Mutating a nanobody against a CHC2-type zinc finger protein

The target was a zinc finger CHC2-type domain-containing protein from unclassified Candidatus Peregrinibacteria.

Target sequence (possibly one domain of the protein): MRTDFARLRQIPILSVAEALGMPLVKLGGRNWAMKSPERPREASSLVLDMKTNTWRRWSGKTQNGVDHGSTIDLVIHIRECSLQQATEFLTSRFI

Starting nanobody (numbered sequentially along the chain): QVQLQESGGGLVQAGGSLRLSCAASGSSFSDYYMGWYRQAPGKQRELVAHSITESYTGYADSVKGRFTISRDNAKNTVYLQMNSLKPEDTAVYYCNAIRPEGGGGYRRYWGQGTQVTVSS

Modelled complex:
Amino acid sequence: MRTDFARLRQIPILSVAEALGMPLVKLGGRNWAMKSPERPREASSLVLDMKTNTWRRWSGKTQNGVDHGSTIDLVIHIRECSLQQATEFLTSRFI
Amino acid sequence: QVQLQESGGGLVQAGGSLRLSCAASGSSFSDYYMGWYRQAPGKQRELVAHSITESYTGYADSVKGRFTISRDNAKNTVYLQMNSLKPEDTAVYYCNAIRPEGGGGYRRYWGQGTQVTVSS
């Protein structure tokens, strides 16, 4: 069975972030951010964009070589996992 | 597409202030994440400040409390107010725009830069 990456990228990124257990705060408009682990009442540099269904970490910090992208890249970044593991995570929870 | 034009650079004494402007031409300015970067001779280009929304901004530690980024979506312009300038702030300052794209990609645009020189 072929993985349908386009379908996985269409899963609402806020839903994916919640499934990943990310603590979130709304920035207003189309944006949410993960809360700072060091200062939990503040937003971190990791920002979700609900209009484009993307994310970006503005600090330039990478995990597993990734600091921006789609839903799939967010799973890779947060779980520090392979592409296959990220697609399995998304498929098992949303498909 | 967007084209970016910086202005407001120059020579200033330590402790002084400058206000940089970046005029953007093109449509959909409110879709862009705006930022200021700088590059001193022999150093890598570094993020100075960014504006994700009109109210959510971020700064490099070296400029917190001294620099303020703001944006005016009606004028398609982003600003950097630089106060309490130090010789270490001497660099070419670049305006930057990022437009996120579906599928996880993005487009990044740069201005040509404006020189800021802070004398002791």

All the structures and outcomes here came from computational prediction, and none was measured.

The first mutant was Y33I + G102L, and as a result of the pair, much of the predicted affinity was lost. The binder's Y33, in CDR1, had hydrogen bonded to target N31 and D49 and packed against D49 and W58, while G102 in CDR3 only grazed target T52. The mutant could not be placed reliably on the target. Isoleucine cannot make those side-chain hydrogen bonds, which made it the natural suspect, though the two mutations were not separated.

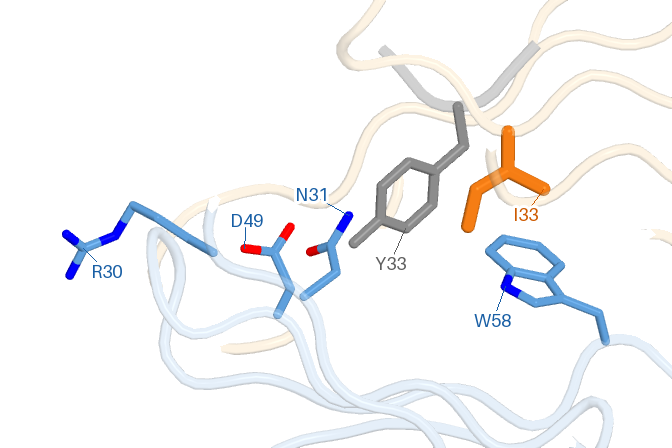
Y33I with target R30, N31, D49 and W58, showing the old side chain in gray, the new one in orange and target residues in blue. In every panel, a dashed line is a polar contact in that particular model; the discussion ignores those that don't recur across predictions.

The Y33L variant probably bound far less strongly than the starting design. This single mutation was enough to leave the binding mode uncertain. Leucine is hydrophobic but lacks both the ring and the hydroxyl, so I would infer that the site needed tyrosine's combination of packing on target W58 and hydrogen bonding to N31 and D49.

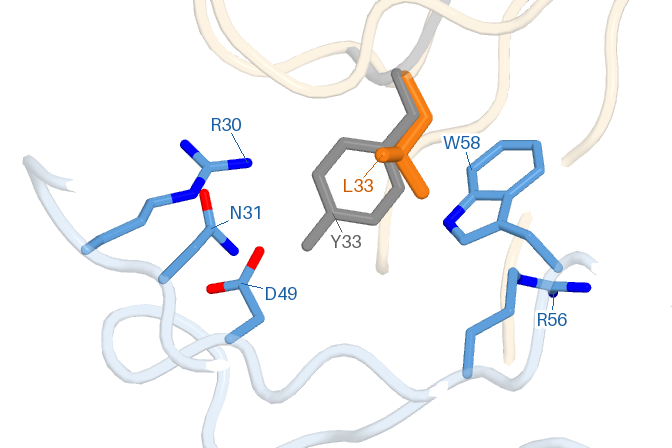
Y33L laid onto the earlier design's pose, with target R30, N31, D49, R56 and W58.

Against the running best, still the starting design, Y33H + I52V likely lost on binding by a wide margin. No dependable complex emerged. Histidine offers a ring and can hydrogen bond, but may be too short to reach target N31 and D49 as tyrosine did. Valine also trimmed a carbon from I52, a CDR2 residue resting on target W58, so either mutation could have contributed.

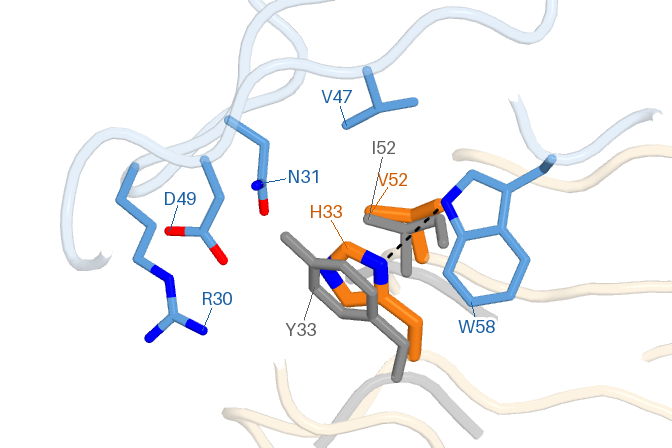
Y33H + I52V with target R30, N31, V47, D49 and W58.

The I98L change seemed to help predicted binding, and it became the running best. In CDR3, isoleucine had packed against target W58, whereas leucine packed against R56. The two side chains are the same size but branch at different points, and arginine has a hydrocarbon stem to lean on, so this was plausibly a matter of better shape.

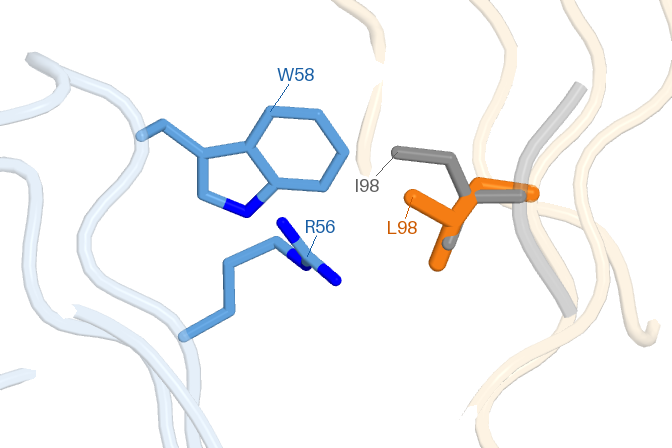
I98L with target R56 and W58.

The G104A variant, built on I98L, showed much poorer predicted binding. This CDR3 glycine had only brushed target T54, H68, G69 and S70, yet one added methyl group left the model without a convincing arrangement. There may have been little room there, or the loop may have needed a backbone conformation that glycine adopts most easily.

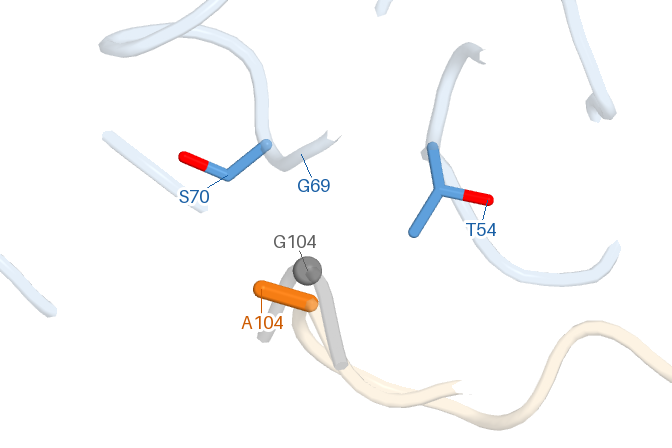
G104A with target T54, G69 and S70.

The G104D variant, set against the running best, was a far weaker binder in the prediction. Again the placement was unreliable. Aspartate might seem a reasonable partner for target T54 or S70, but with alanine also faring badly, the simpler reading was that having any side chain mattered more than its charge.

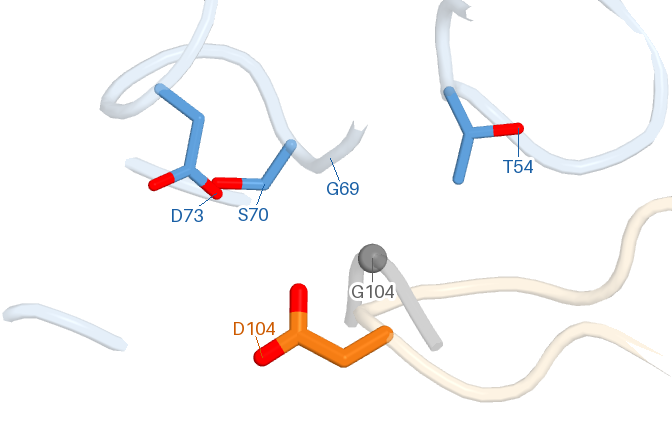
G104D with target T54, G69, S70 and D73.

As a result of S30I + Y106R, predicted affinity fell steeply. The binder's S30 in CDR1 had made only glancing contact with target R30, while Y106 in CDR3 lay against target R56 and H68. Arginine would trade that aromatic packing for a positive charge near R56. That was a plausible cause, but with no trustworthy structure, S30I could not be excluded.

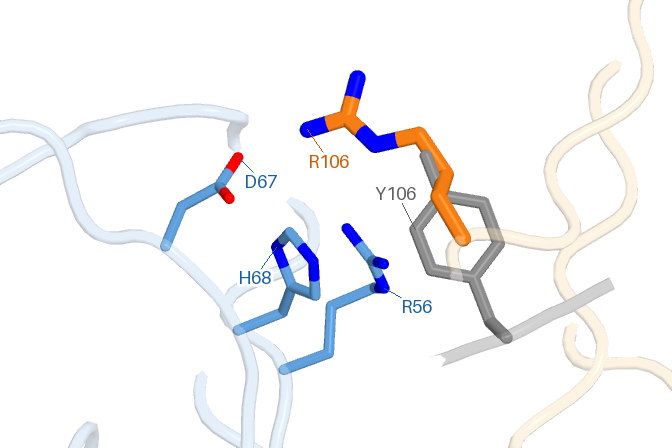
Y106R with target R56, D67 and H68.

The Y33H + P100I variant probably bound much less strongly, and its position on the target was unresolved. Histidine again displaced the tyrosine that hydrogen bonded to target N31 and D49. Isoleucine meanwhile replaced a CDR3 proline that sat against target T52 and presumably stiffened the loop. Both histidine mutants carried a second mutation, so the cost of Y33H alone stayed unknown.

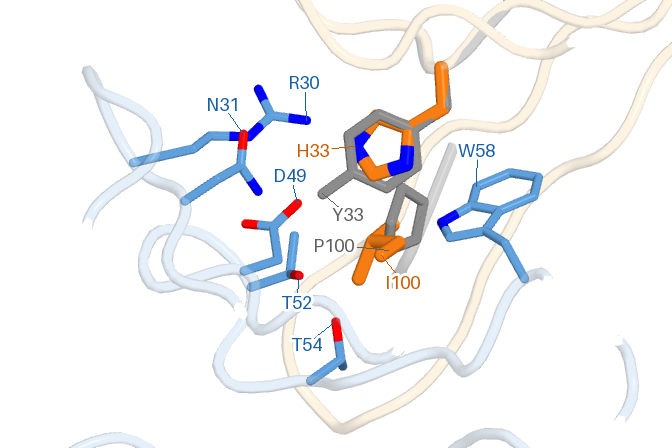
Y33H + P100I laid onto the earlier design's pose, with target R30, N31, D49, T52, T54 and W58.

Against the running best, I52L + Y56F likely lost heavily on binding. Both were conservative CDR2 swaps, yet the pair gave no credible docking. I52 had packed on target W58, and Y56 had packed on target L27 and A43 while hydrogen bonding to the S44 backbone. Leucine altered the branching and phenylalanine removed the hydroxyl, but the contacts could not show which mattered.

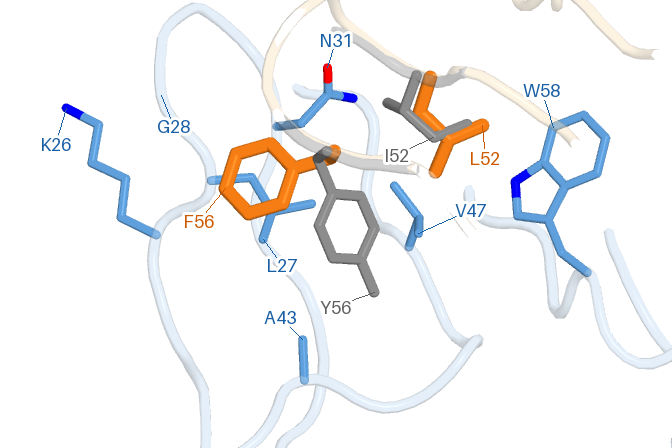
I52L + Y56F laid onto the earlier design's pose, with target residues including L27, N31, A43, V47 and W58.

The Y56H + G102I change seemed to help in the prediction, and both mutations joined I98L in the running best. The smaller H56 stayed against target L27 but gave up the A43 packing and the hydrogen bond to S44, so that bond was evidently dispensable here. I102 packed on target T52, which glycine had hardly reached, and the binder's I52 picked up target V47. The added packing may have outweighed the losses, though neither mutation could be credited alone.

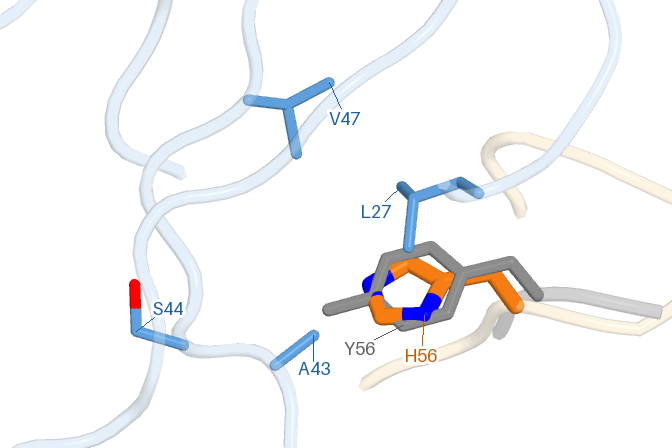
Y56H with target L27, A43, S44 and V47.

The T53V + L98P variant showed far poorer computed binding and no well-defined pose. T53 in CDR2 had been only lightly in touch with target L27 and N31, and valine kept its shape while removing its hydroxyl. Proline took away the leucine that leaned on target R56, along with a backbone NH near the base of CDR3. It looked the more disruptive of the two, but was not tested alone.

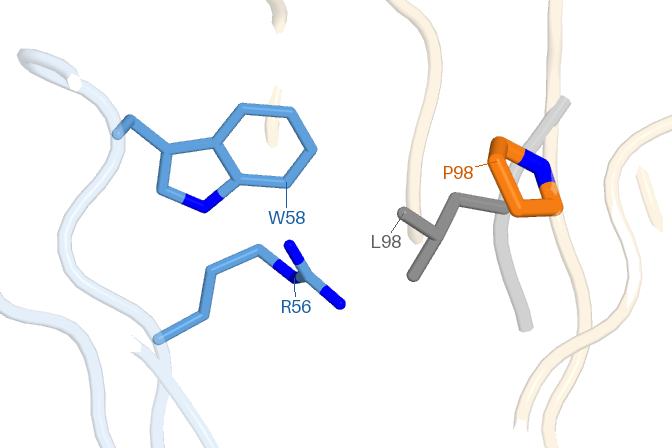
L98P laid onto the earlier design's pose, with target R56 and W58.

The I102T variant, set against the running best, was predicted to be a roughly equivalent binder, so isoleucine stayed. Threonine packed on target T52 just as isoleucine had. Both branch close to the backbone, which suggested that a compact branched side chain was enough here and that it need not be wholly hydrophobic.

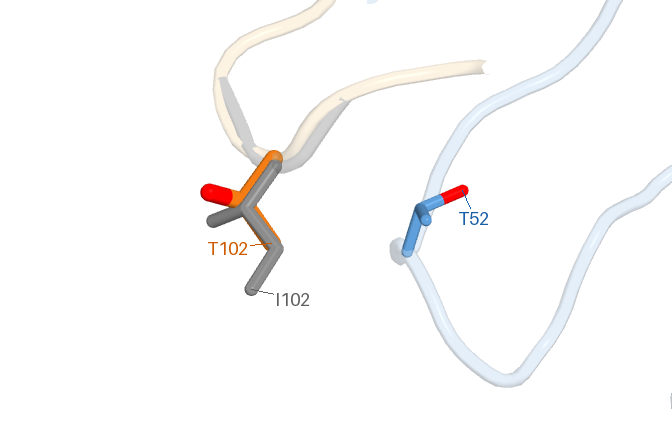
I102T with target T52.

As a result of G103R, predicted affinity was lost, though less drastically than with the mutations at 104. The CDR3 glycine had skimmed target R9, T52 and S70. Arginine put a positive charge close to that of R9, and repulsion between them was the likely explanation.

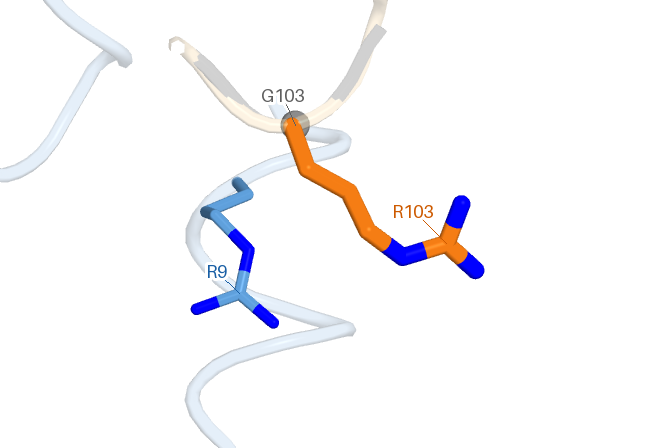
G103R with target R9.

The P100N variant probably bound far less strongly. Asparagine exchanged proline's packing on target T52 for a hydrogen bond to T54, and the binder's Y106 gained contact with target R56. Elsewhere, however, Y33 stopped packing on target D49 and I52 stopped packing on target N31. Proline may have been holding CDR3 in a shape that let the other loops seat well, a role that a new hydrogen bond could not replace.

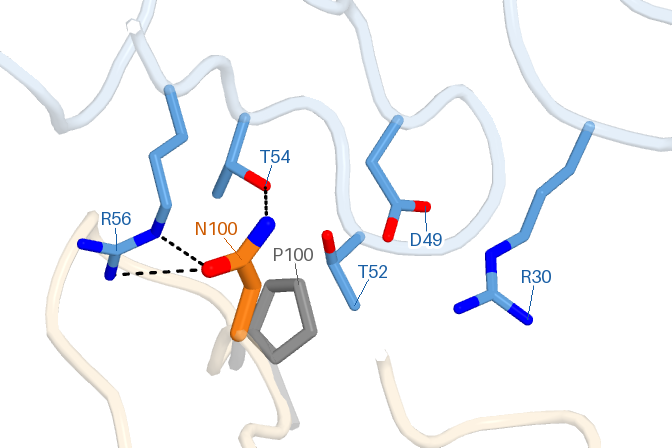
P100N with target R30, D49, T52, T54 and R56.

Against the running best, D31S + T53Q likely lost by a long way, and the model could not settle on a binding mode. The binder's D31 in CDR1 had formed salt bridges with target R30 and K51, plus a backbone hydrogen bond to R30. Neutral serine cannot form salt bridges, an obvious potential cost, although the longer glutamine could also have crowded target L27 and N31.

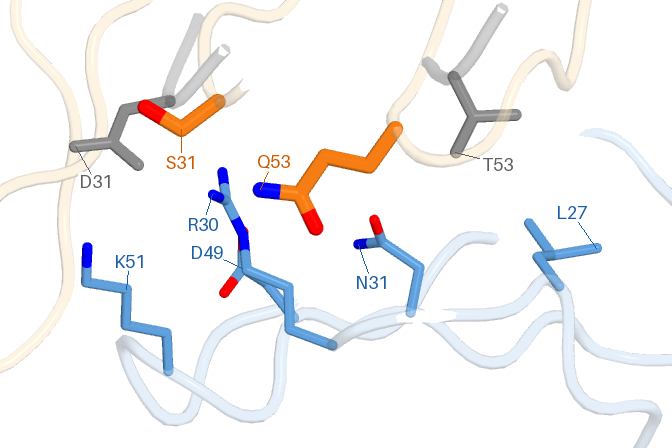
D31S + T53Q laid onto the earlier design's pose, with target L27, R30, N31, D49 and K51.

The I102K + G104Q change seemed to hurt predicted binding badly. Lysine kept only a faint contact with target T52, where isoleucine had packed, while glutamine made a new hydrogen bond to target R9. That bond did not rescue the pair. The result fitted a preference for glycine at 104, but the lost packing at 102 may have shared the blame.

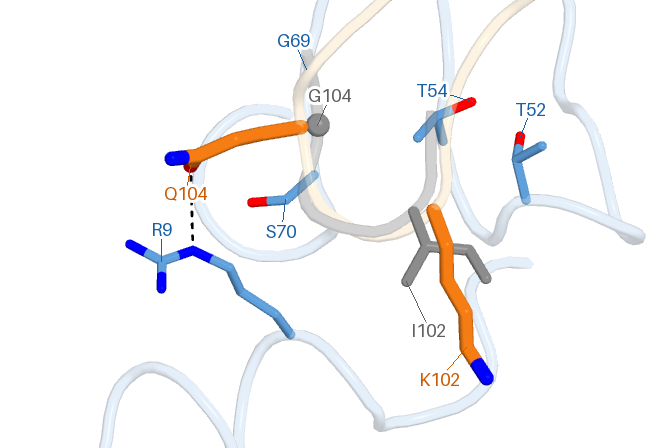
I102K + G104Q with target R9, T52, T54, G69 and S70.

The H50Y variant showed better predicted binding and became the running best. This CDR2 position packed on target W58 both before and after, so no new partner accounted for the gain. Tyrosine's larger, less polar ring presumably made a better surface for the tryptophan to lie against.

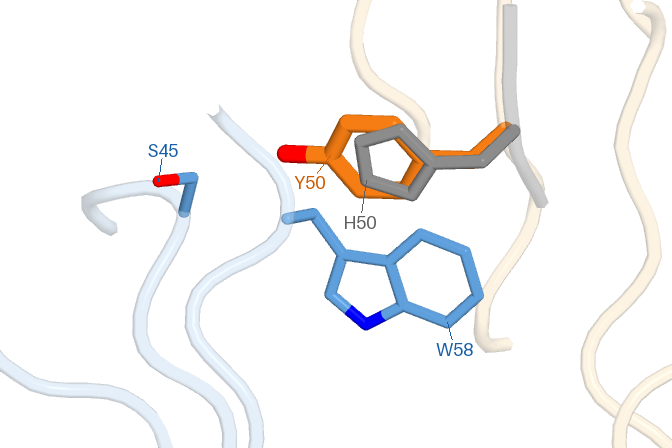
H50Y with target S45 and W58.

The Y33D + I102D variant, set against the running best, was expected to be a much weaker binder. D33 formed a salt bridge with target R56 and both hydrogen bonded to and packed on W58, but tyrosine's bonds to N31 and D49 were gone, and D102 scarcely met target T52. The whole nanobody shifted, bringing its Y37 onto target W58, Y50 onto S45 and H56 into a hydrogen bond with the S44 backbone. In exchange, D31 lost its backbone bond to target R30 and its salt bridge to K51, and I52 came off N31. The new contacts apparently could not make up for the original ones.

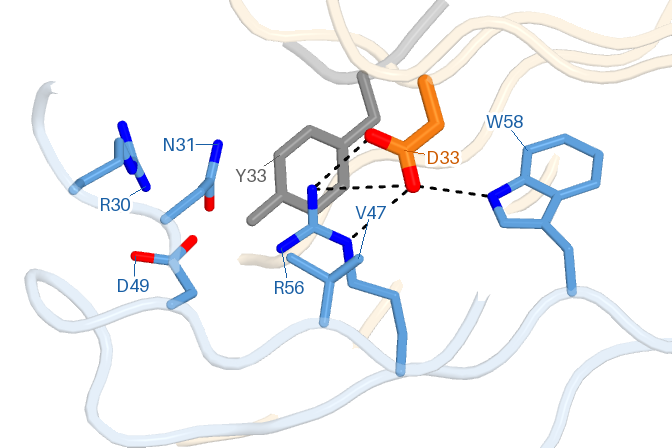
Y33D with target R30, N31, V47, D49, R56 and W58.

The best design overall carried H50Y + Y56H + I98L + G102I. It was predicted to bind far better than the starting nanobody, with a confidently modelled interface.

Final sequence: QVQLQESGGGLVQAGGSLRLSCAASGSSFSDYYMGWYRQAPGKQRELVAYSITESHTGYADSVKGRFTISRDNAKNTVYLQMNSLKPEDTAVYYCNALRPEIGGGYRRYWGQGTQVTVSS

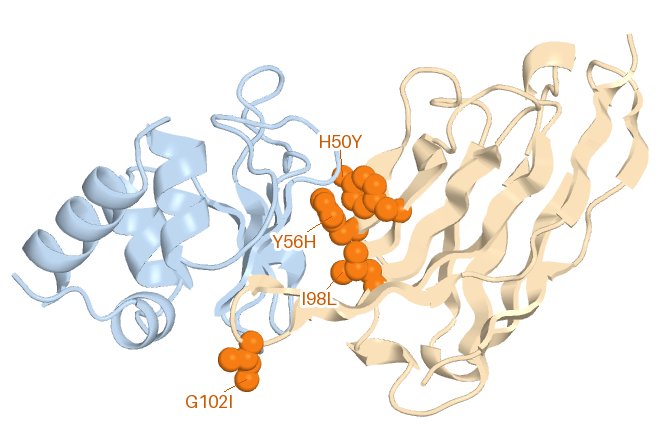
The whole final complex, with the target in pale blue, the binder in pale orange and the side chains that differ from the start as orange spheres.

For this target, the predictions favored surrounding W58 with aromatic and aliphatic side chains, supplied in the final binder by Y33, framework L47, Y50, I52 and L98. Tyrosine at 33 also hydrogen bonded to target N31 and D49, and every mutant that replaced it fared much worse. Tyrosine was preferred to histidine at 50, and leucine to isoleucine at 98, where it joined Y106 against target R56. Around this core, the favored design kept an acidic D31 for target R30 and K51, a ring at 56 against target L27 and A43, and Y106 against target H68, though these positions were only ever changed in pairs.

In CDR3, the predictions favored proline at 100 and isoleucine or threonine at 102, both against target T52, followed by glycines at 103 and 104. They argued against a side chain at 104, a positive charge near target R9 and, less certainly, a charged residue at 102. They also gave no support to trading established packing or loop shape for an extra hydrogen bond or salt bridge.